# Reworking a minibinder against a NIPSNAP domain-containing protein

The target is a NIPSNAP domain-containing protein from Alphaproteobacteria.

Target sequence: MIYELRQYIPMPGKAEALSRRFRDSTLALFHKLGFKVVDFWETTDGSGELWYLMEWPTEAAMKSAWDGFKTNPDWVATKKVTEADGPLVQNIQSYPLRRAAYFKP

Starting minibinder sequence: DNMSPAEQRERRAINARLIENMLAQAREALRKTDDPEKKKLFRKIIAELEKIQRKLPRMKPTKAQKRLHKLLRALQDVRGQNV

Computed backbone of the complex, before any changes:
């Protein structure tokens, strides 16, 4: 099992719109597709960045899931509507992670 | 044309920062990929960004923004980071 930490940097002026898309559409679609979102955060500096942690069975499953997501009809429709006035996201970083064997919570 | 001077300054600054960020993303992606087709696409995106960057002082800010939005979408598609 692995984790994936994702960082989303919004386009200037699009932080609220990006947050609303996650709240109203994207997180529900993740749940419908069986994606396991462990936690979802905003940064404390007012930048509008969103960070979230996902859990995946394997890295191969993670890659397959994202490939399916980007062509999912509900997502394609949502992205088209919400980005009619330009992209919401400037950059996404993805950090696949494994718990260090020495760390026991 | 119909922007205030303050709006023009703001949009021009936004466009300049976006170009720098996209160049950084594209150049890193170019270094990391072994796929010849992706290399071609990243080089094309970089060349277009550098061209816009040189012309930015003389481009209408809304025209530059529209082109940058298209290039950003293309960049994220080739990177596979379009979610």

All structures and effects on binding described here are computed, not measured.

## Step 1: Positions 21 and 72

The starting design, our initial running best, takes two swaps: asparagine 21 to lysine in helix 1, and leucine 72 to histidine in helix 3. Asn21 hydrogen-bonds to the target's Gln90, while Leu72 rests against the target's Met11, Pro87 and Gln90.

By the model, this variant is far less likely to bind, and it is dropped. It cannot be placed reliably on the target, so there are no new contacts to read. A polar ring may be a poor partner for methionine and proline, though the lysine could also be responsible.

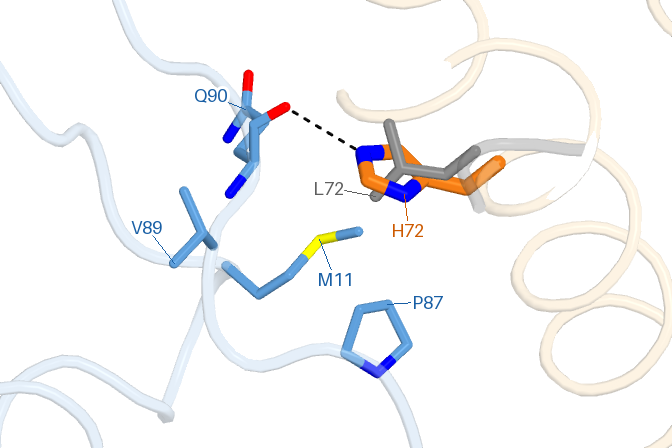
Leucine 72 to histidine, with the old side chain in gray, the new one in orange, and target Met11, Pro87, Val89 and Gln90 in blue. In every panel, a dashed line is a polar contact in that particular model; the discussion ignores those that don't recur across predictions.

## Step 2: Positions 18 and 72

Here the binder's swaps are leucine 18 to valine and leucine 72 to serine. Leu18 reaches from helix 1 to target Met11 and Gln90, which Leu72 also touches.

The model finds binding far less likely and gives no trustworthy arrangement of the complex. Both replacements are smaller than leucine, so together they may hollow out the nonpolar patch where these helices meet the target.

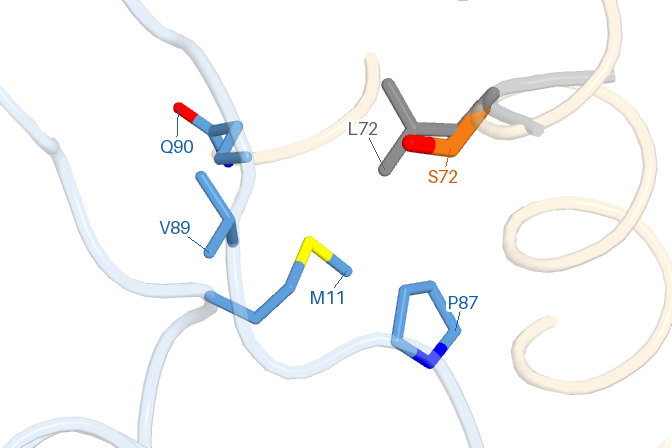
Leucine 72 to serine, beside target Met11, Pro87, Val89 and Gln90.

## Step 3: Positions 72 and 76

Both swaps fall in the binder's helix 3: leucine 72 to histidine and glutamine 76 to tyrosine. Leu72 sits against target Met11, Pro87 and Gln90, whereas Gln76, a turn further along, only grazes Gln90.

Binding is predicted to be much less likely, with no dependable placement of the binder. The histidine is shared with step 1, which makes it a suspect, but a bulky tyrosine might crowd the interface too.

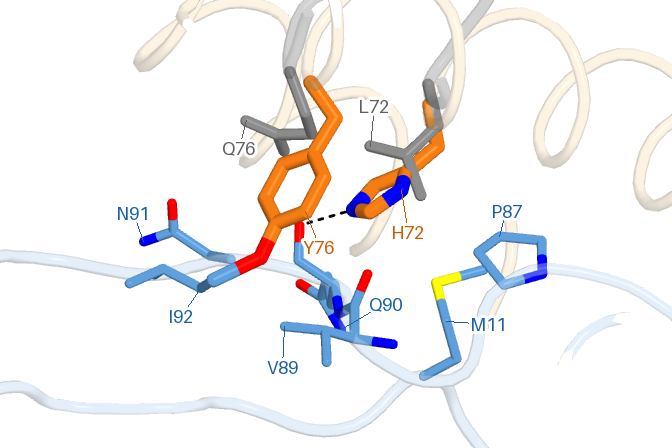
Leucine 72 to histidine and glutamine 76 to tyrosine, near target Met11, Pro87 and Val89 through Ile92.

## Step 4: Positions 18 and 73

This step changes leucine 18 to isoleucine and arginine 73 to asparagine. Leu18 contacts target Met11 and Gln90. Arg73, in helix 3, lies against target Pro87 and hydrogen-bonds to the backbone of target Glu83.

The variant is far less likely to bind, by the model, and its position on the target is uncertain. Isoleucine is as hydrophobic as leucine but branches nearer the backbone, so shape may matter at 18. Asparagine also lacks arginine's reach, and the two effects cannot be separated.

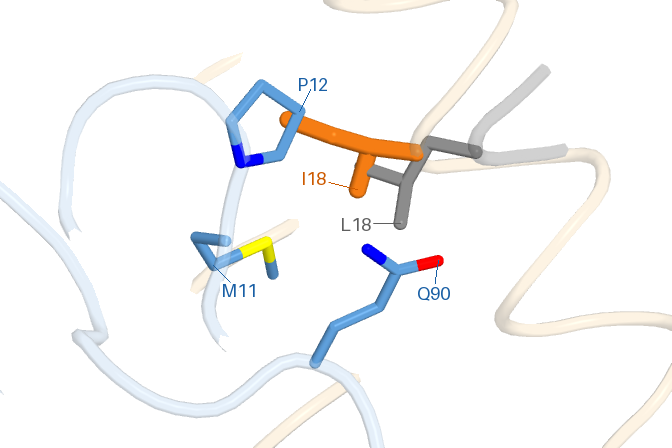
Leucine 18 to isoleucine, with target Met11, Pro12 and Gln90.

## Step 5: Positions 72 and 73

Next come leucine 72 to lysine and arginine 73 to aspartate. These binder neighbors both touch target Pro87, with Leu72 extending to target Met11 and Gln90, and Arg73 to the backbone of target Glu83.

The modelled chance of binding falls steeply, and no convincing complex emerges. Lysine would bring a charge to a largely nonpolar contact, while aspartate could be repelled by the target's glutamate.

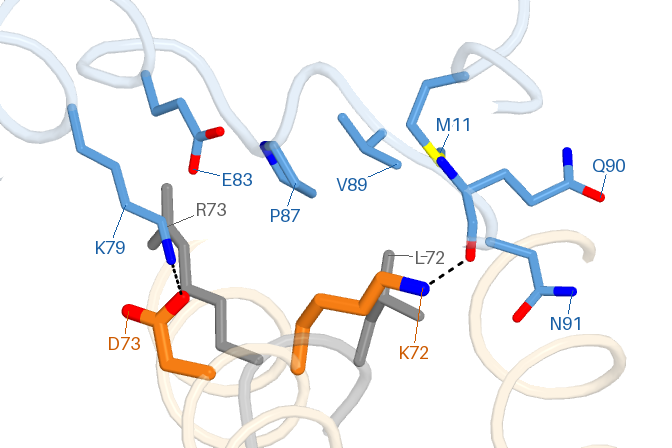
Leucine 72 to lysine and arginine 73 to aspartate, among target residues including Met11, Glu83, Pro87 and Gln90.

## Step 6: Positions 21 and 25

In the binder's helix 1, the swaps are asparagine 21 to threonine and glutamine 25 to histidine. Asn21 hydrogen-bonds to target Gln90, while Gln25 bonds to that residue's backbone and leans on target Asn91.

The model judges the variant about as likely to bind, so the starting design remains the running best. Thr21 only brushes Gln90, and His25 keeps the Asn91 contact without the hydrogen bond. Elsewhere, binder Gln81 takes over from Arg79 in bonding to the target's Ile92 backbone, and the backbone of binder Asn82 bonds to target Trp75. Either the helix 1 bonds contribute little or these gains offset them.

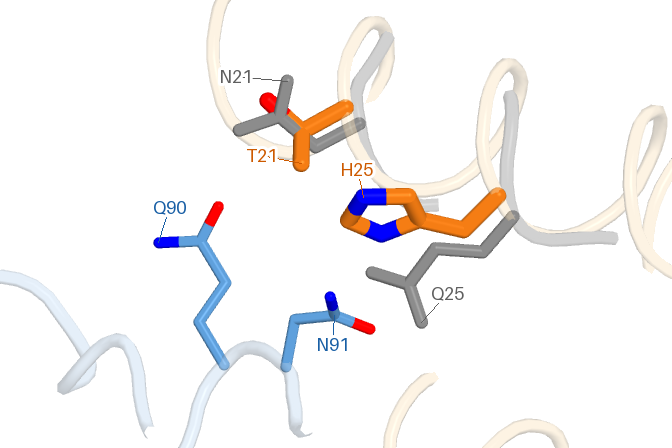
Glutamine 25 to histidine and asparagine 21 to threonine, with target Gln90 and Asn91.

## Step 7: Positions 69 and 79

Helix 3 of the binder takes histidine 69 to phenylalanine and arginine 79 to leucine. His69 touches target Pro87, and Arg79 hydrogen-bonds to target Asn91 and the backbone of target Ile92.

This design is less likely to bind, by the model. Phe69 spreads across target Met11, Gly86 and Pro87, but Leu79 finds no lasting partner. The Gln81 and Asn82 bonds of step 6 reappear. Losing arginine's polar contacts plausibly costs more than the extra packing returns, although neither swap is tested alone.

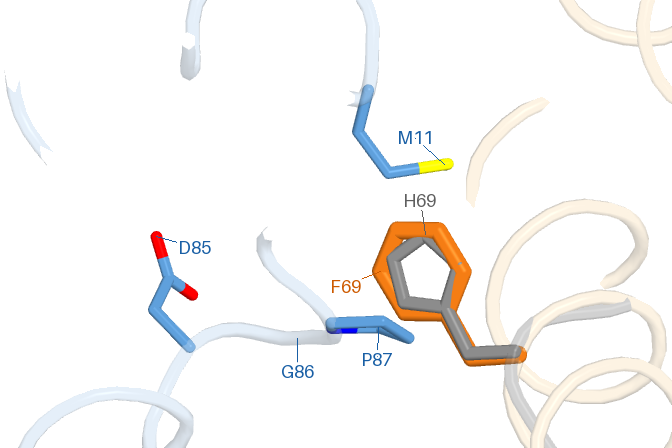
Histidine 69 to phenylalanine, alongside target Met11, Asp85, Gly86 and Pro87.

## Step 8: Positions 18 and 76

The swaps are leucine 18 to histidine and glutamine 76 to methionine. Binder Leu18 lies against target Met11 and Gln90, while Gln76 makes only glancing contact with Gln90.

The prediction is that binding becomes less likely. His18 keeps Met11 but loses Gln90, and Met76 settles against target Asn91 and Ile92. Binder Ile14 also comes away from target Pro12, and Leu72 from Met11. The packing around Met11 seems to loosen, which the methionine's new contacts apparently do not make up for.

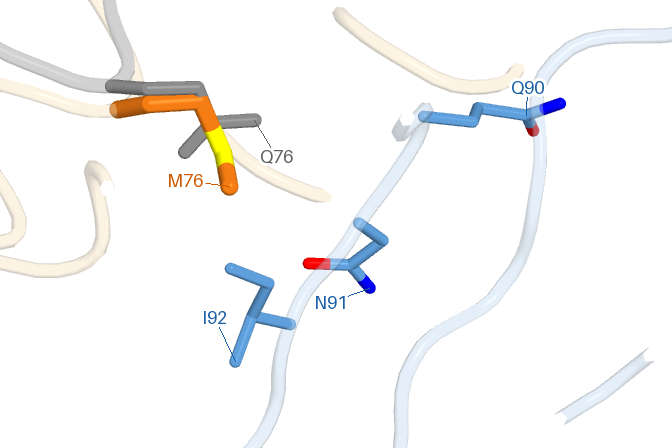
Glutamine 76 to methionine, with target Gln90, Asn91 and Ile92.

## Step 9: Positions 73 and 83

This step pairs arginine 73 to valine with valine 83 to methionine. Arg73 contacts target Glu83 and Pro87. Val83, at the tip of the binder's C-terminal tail, touches target Trp66 and Phe69.

By the model, the likelihood of binding is essentially unchanged, and the swaps are not kept. Val73 has no consistent contact, while Met83 reaches into an aromatic cluster of target Tyr8, Phe22, Trp66, Phe69 and Trp75. Binder Gln81 gains a hydrogen bond to target Arg6, and Asn21 loses its packing against target Gln90. Arginine is evidently replaceable at 73, though gains in the tail may be masking a cost.

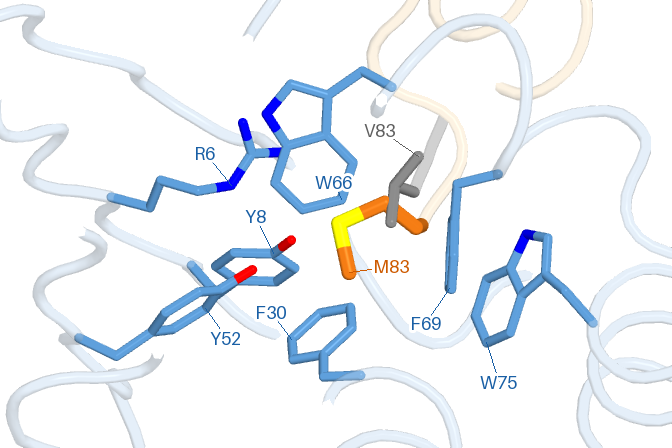
Valine 83 to methionine, amid target Arg6, Tyr8, Phe30, Tyr52, Trp66, Phe69 and Trp75.

## Step 10: Positions 72 and 73

The binder now takes leucine 72 to asparagine and arginine 73 to lysine. Between them, the old side chains cover target Met11, Glu83, Pro87 and Gln90.

The model rates this variant far less likely to bind and cannot settle on where it sits. Since lysine preserves arginine's charge and much of its length, suspicion falls mainly on the small, polar asparagine replacing leucine.

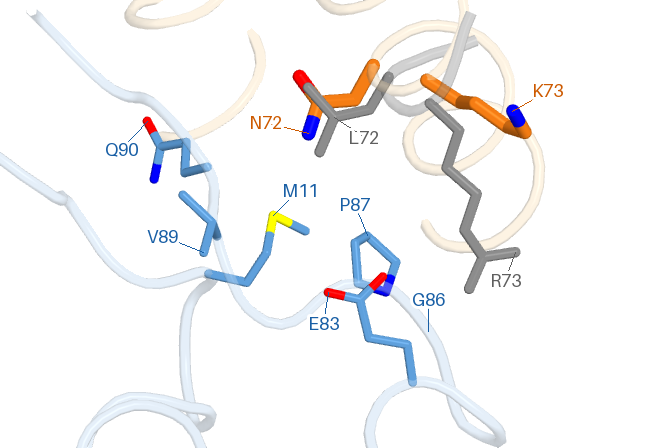
Leucine 72 to asparagine and arginine 73 to lysine, near target Met11, Glu83, Pro87 and Gln90.

## Step 11: Positions 21 and 72

Asparagine 21 to leucine is combined with leucine 72 to histidine. Both original binder residues touch target Gln90, and Leu72 also meets target Met11 and Pro87.

Binding is far less likely in the model, with no reliable geometry to inspect. His72 has now given this result alongside three different swaps, which points toward the histidine without isolating it.

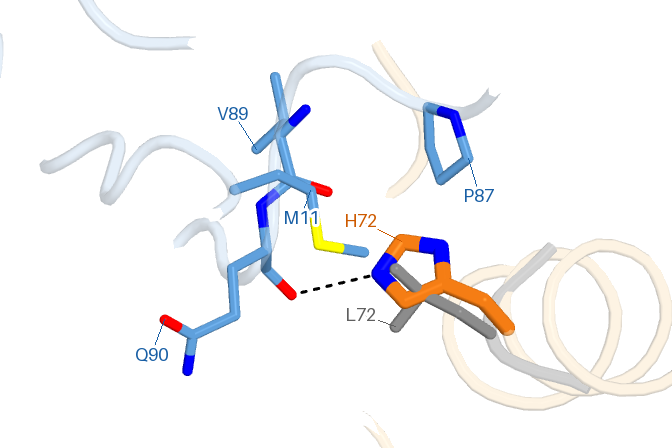
Leucine 72 to histidine, shown with target Met11, Pro87, Val89 and Gln90.

## Step 12: Positions 18 and 73

Here the swaps are leucine 18 to glycine and arginine 73 to glycine. In the running best, Leu18 meets target Met11 and Gln90, and Arg73 meets target Glu83 and Pro87.

The resulting design is predicted to be far less likely to bind, and its placement is unresolved. Glycine offers no side chain for packing and tends to destabilize helices, so both the interface and the binder's fold may suffer.

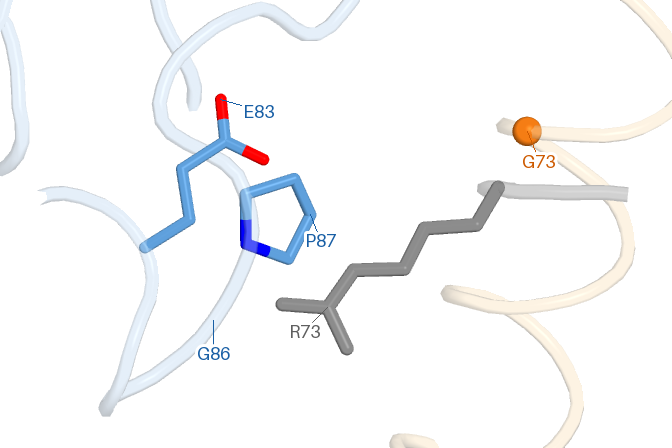
Arginine 73 to glycine, next to target Glu83, Gly86 and Pro87.

## Step 13: Positions 31 and 67

The binder receives arginine 31 to lysine in helix 1 and arginine 67 to alanine in helix 3. Neither arginine is in sustained contact with the target.

The model sees binding as about equally likely, and the starting design stays the running best. The new residues do not engage the target either, which probably explains the indifference.

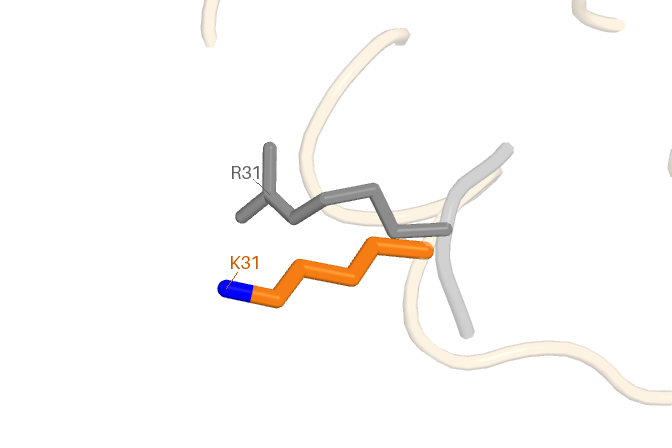
Arginine 31 to lysine, with no target residue near enough to draw.

## Step 14: Positions 14 and 76

This step makes the swaps isoleucine 14 to tryptophan and glutamine 76 to tyrosine. Ile14, in the binder's helix 1, rests on target Pro12, and Gln76 skims target Gln90.

By the model, the variant is much less likely to bind, and no credible bound arrangement appears. Either large ring could keep the helices from seating. Tyr76 also featured in step 3, but never appears alone.

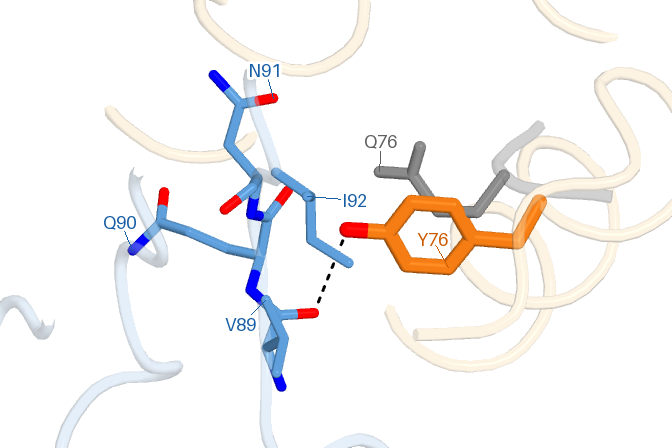
Glutamine 76 to tyrosine, beside target Val89, Gln90, Asn91 and Ile92.

## Step 15: Positions 73 and 81

The swaps are arginine 73 to tyrosine and glutamine 81 to threonine. Arg73 lies on target Pro87 and bonds to the backbone of target Glu83, while Gln81, in the binder's tail, touches target Ile92.

This design is far more likely to bind, by the model, and becomes the running best with both swaps carried forward. Tyr73 hydrogen-bonds to Glu83 and lies against both Glu83 and Pro87. Thr81 keeps the Ile92 contact, and binder Leu72 comes away from target Gln90. Tyrosine is an appealing explanation, since aromatic rings sit well on proline and the hydroxyl suits a glutamate partner, but the threonine may share the credit.

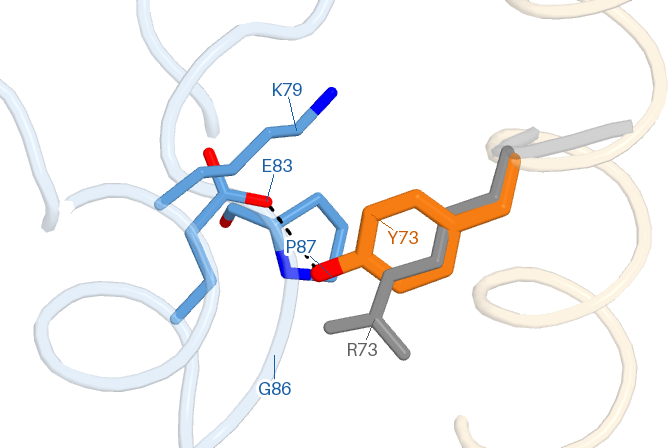
Arginine 73 to tyrosine, with target Lys79, Glu83, Gly86 and Pro87.

## Step 16: Positions 73 and 76

The new running best takes tyrosine 73 to threonine and glutamine 76 to methionine. Tyr73 engages target Glu83 and Pro87, and in this design Gln76 hydrogen-bonds to the backbone of target Val89.

The computed likelihood of binding drops sharply, so neither swap is kept. Thr73 scarcely reaches Pro87, Met76 trades the hydrogen bond for packing against target Asn91 and Ile92, and binder Leu72 regains target Gln90. This fits an important role for the tyrosine, although Met76 was also part of the setback in step 8.

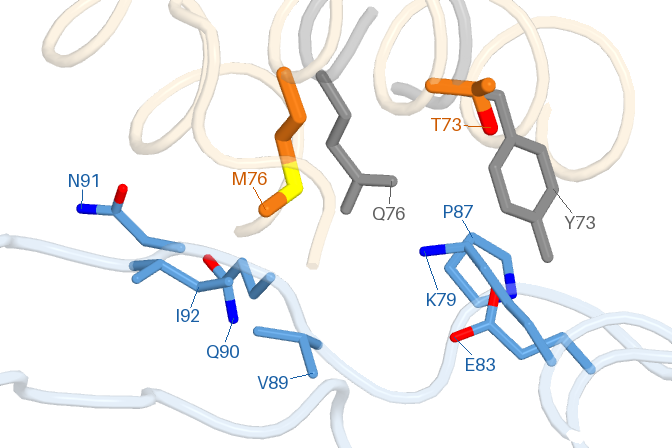
Glutamine 76 to methionine and tyrosine 73 to threonine, near target Glu83, Pro87, Val89, Asn91 and Ile92.

## Step 17: Positions 18 and 83

Next are leucine 18 to phenylalanine and valine 83 to isoleucine. Binder Leu18 touches target Met11 and Gln90, and binder Val83 touches target Trp66 and Phe69.

The model considers this variant less likely to bind than the running best. Ile83 adds contacts with target Lys70 and Trp75, but Phe18 keeps only Met11, and binder Leu72 loses its own Met11 contact. As with histidine in step 8, a ring at 18 may fit between Met11 and Gln90 less well than leucine does.

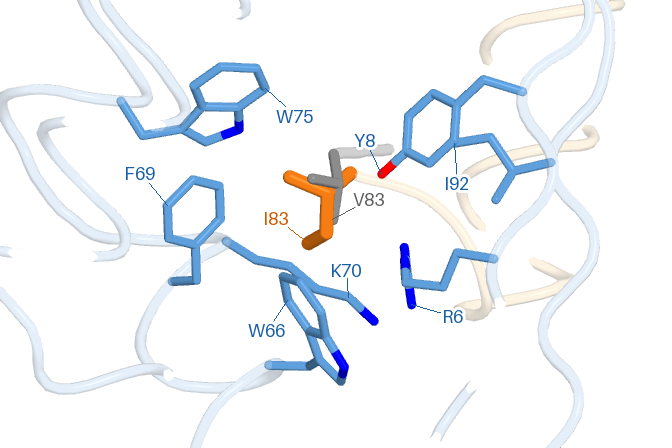
Valine 83 to isoleucine, among target residues including Trp66, Phe69, Lys70 and Trp75.

## Step 18: Positions 21 and 82

The binder takes asparagine 21 to serine and asparagine 82 to serine. Asn21 touches and hydrogen-bonds to target Gln90, while Asn82, in the tail, bonds through its backbone to target Lys79.

By the model, binding is more likely, and this design becomes the running best. Both serines preserve those interactions, while binder Leu72 loses contact with target Met11. The contacts do not explain the gain, and either swap could be behind it.

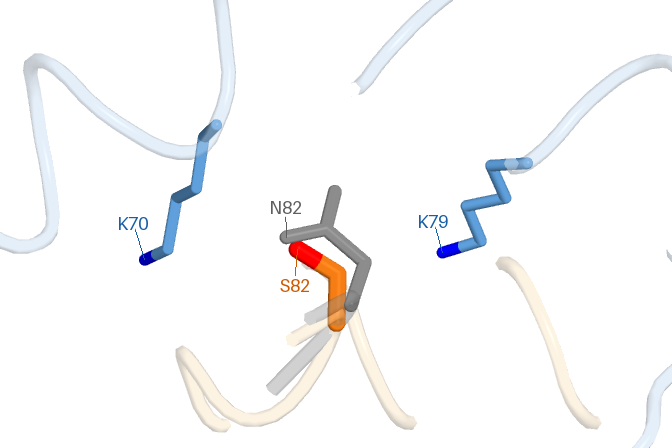
Asparagine 82 to serine, with target Lys70 and Lys79.

## The overall best design

The best design of the run carries arginine 73 to tyrosine, glutamine 81 to threonine, asparagine 21 to serine and asparagine 82 to serine. The model finds it far more likely to bind than the starting design and predicts its interface with confidence.

Final sequence: DNMSPAEQRERRAINARLIESMLAQAREALRKTDDPEKKKLFRKIIAELEKIQRKLPRMKPTKAQKRLHKLLYALQDVRGTSV

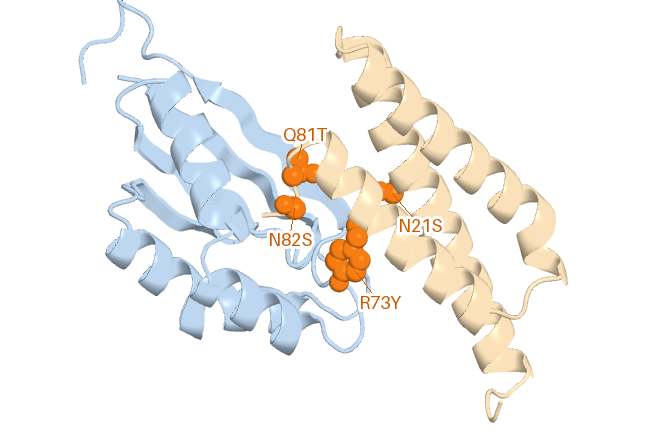
The whole final complex, with the target in pale blue, the binder in pale orange and the side chains that differ from the start as orange spheres.

## What this target wants from a binder

The predictions favor closely fitted nonpolar side chains around the target's loop residues Met11, Pro12 and Pro87. Binder Ile14 covers Pro12, Leu18 spans Met11 and target Gln90, and His69 and Leu72 meet Pro87. Leucine looks safest at 18 and 72, as every variant replacing either fares worse, though always with a second swap present. At 73, the favored design has a tyrosine, which combines packing against Pro87 with a hydrogen bond to target Glu83.

Along target Val89 to Ile92, the predictions favor hydrogen-bonding partners, supplied by binder Ser21, Gln25, Gln76 and Arg79. Positions 21 and 25 appear more forgiving than 76 and 79. In the binder's tail, small polar residues serve well, with Thr81 against target Ile92 and the Ser82 backbone bonded to target Lys79. A nonpolar side chain suits position 83, where valine lies against target Trp66, Phe69, Lys70 and Trp75 while its backbone bonds to target Arg6 and Tyr8.

With the caution that all swaps come in pairs, the predictions argue against polar or charged residues at 72, reshaping the leucine at 18, tryptophan at 14, tyrosine or methionine at 76, and leucine at 79. Glycine, asparagine, aspartate and threonine at 73 also belong to disfavored designs. Extra nonpolar contact is not enough in itself, since variants that add it at 69, 76 or 83 while giving up interactions elsewhere are predicted to be no more likely to bind.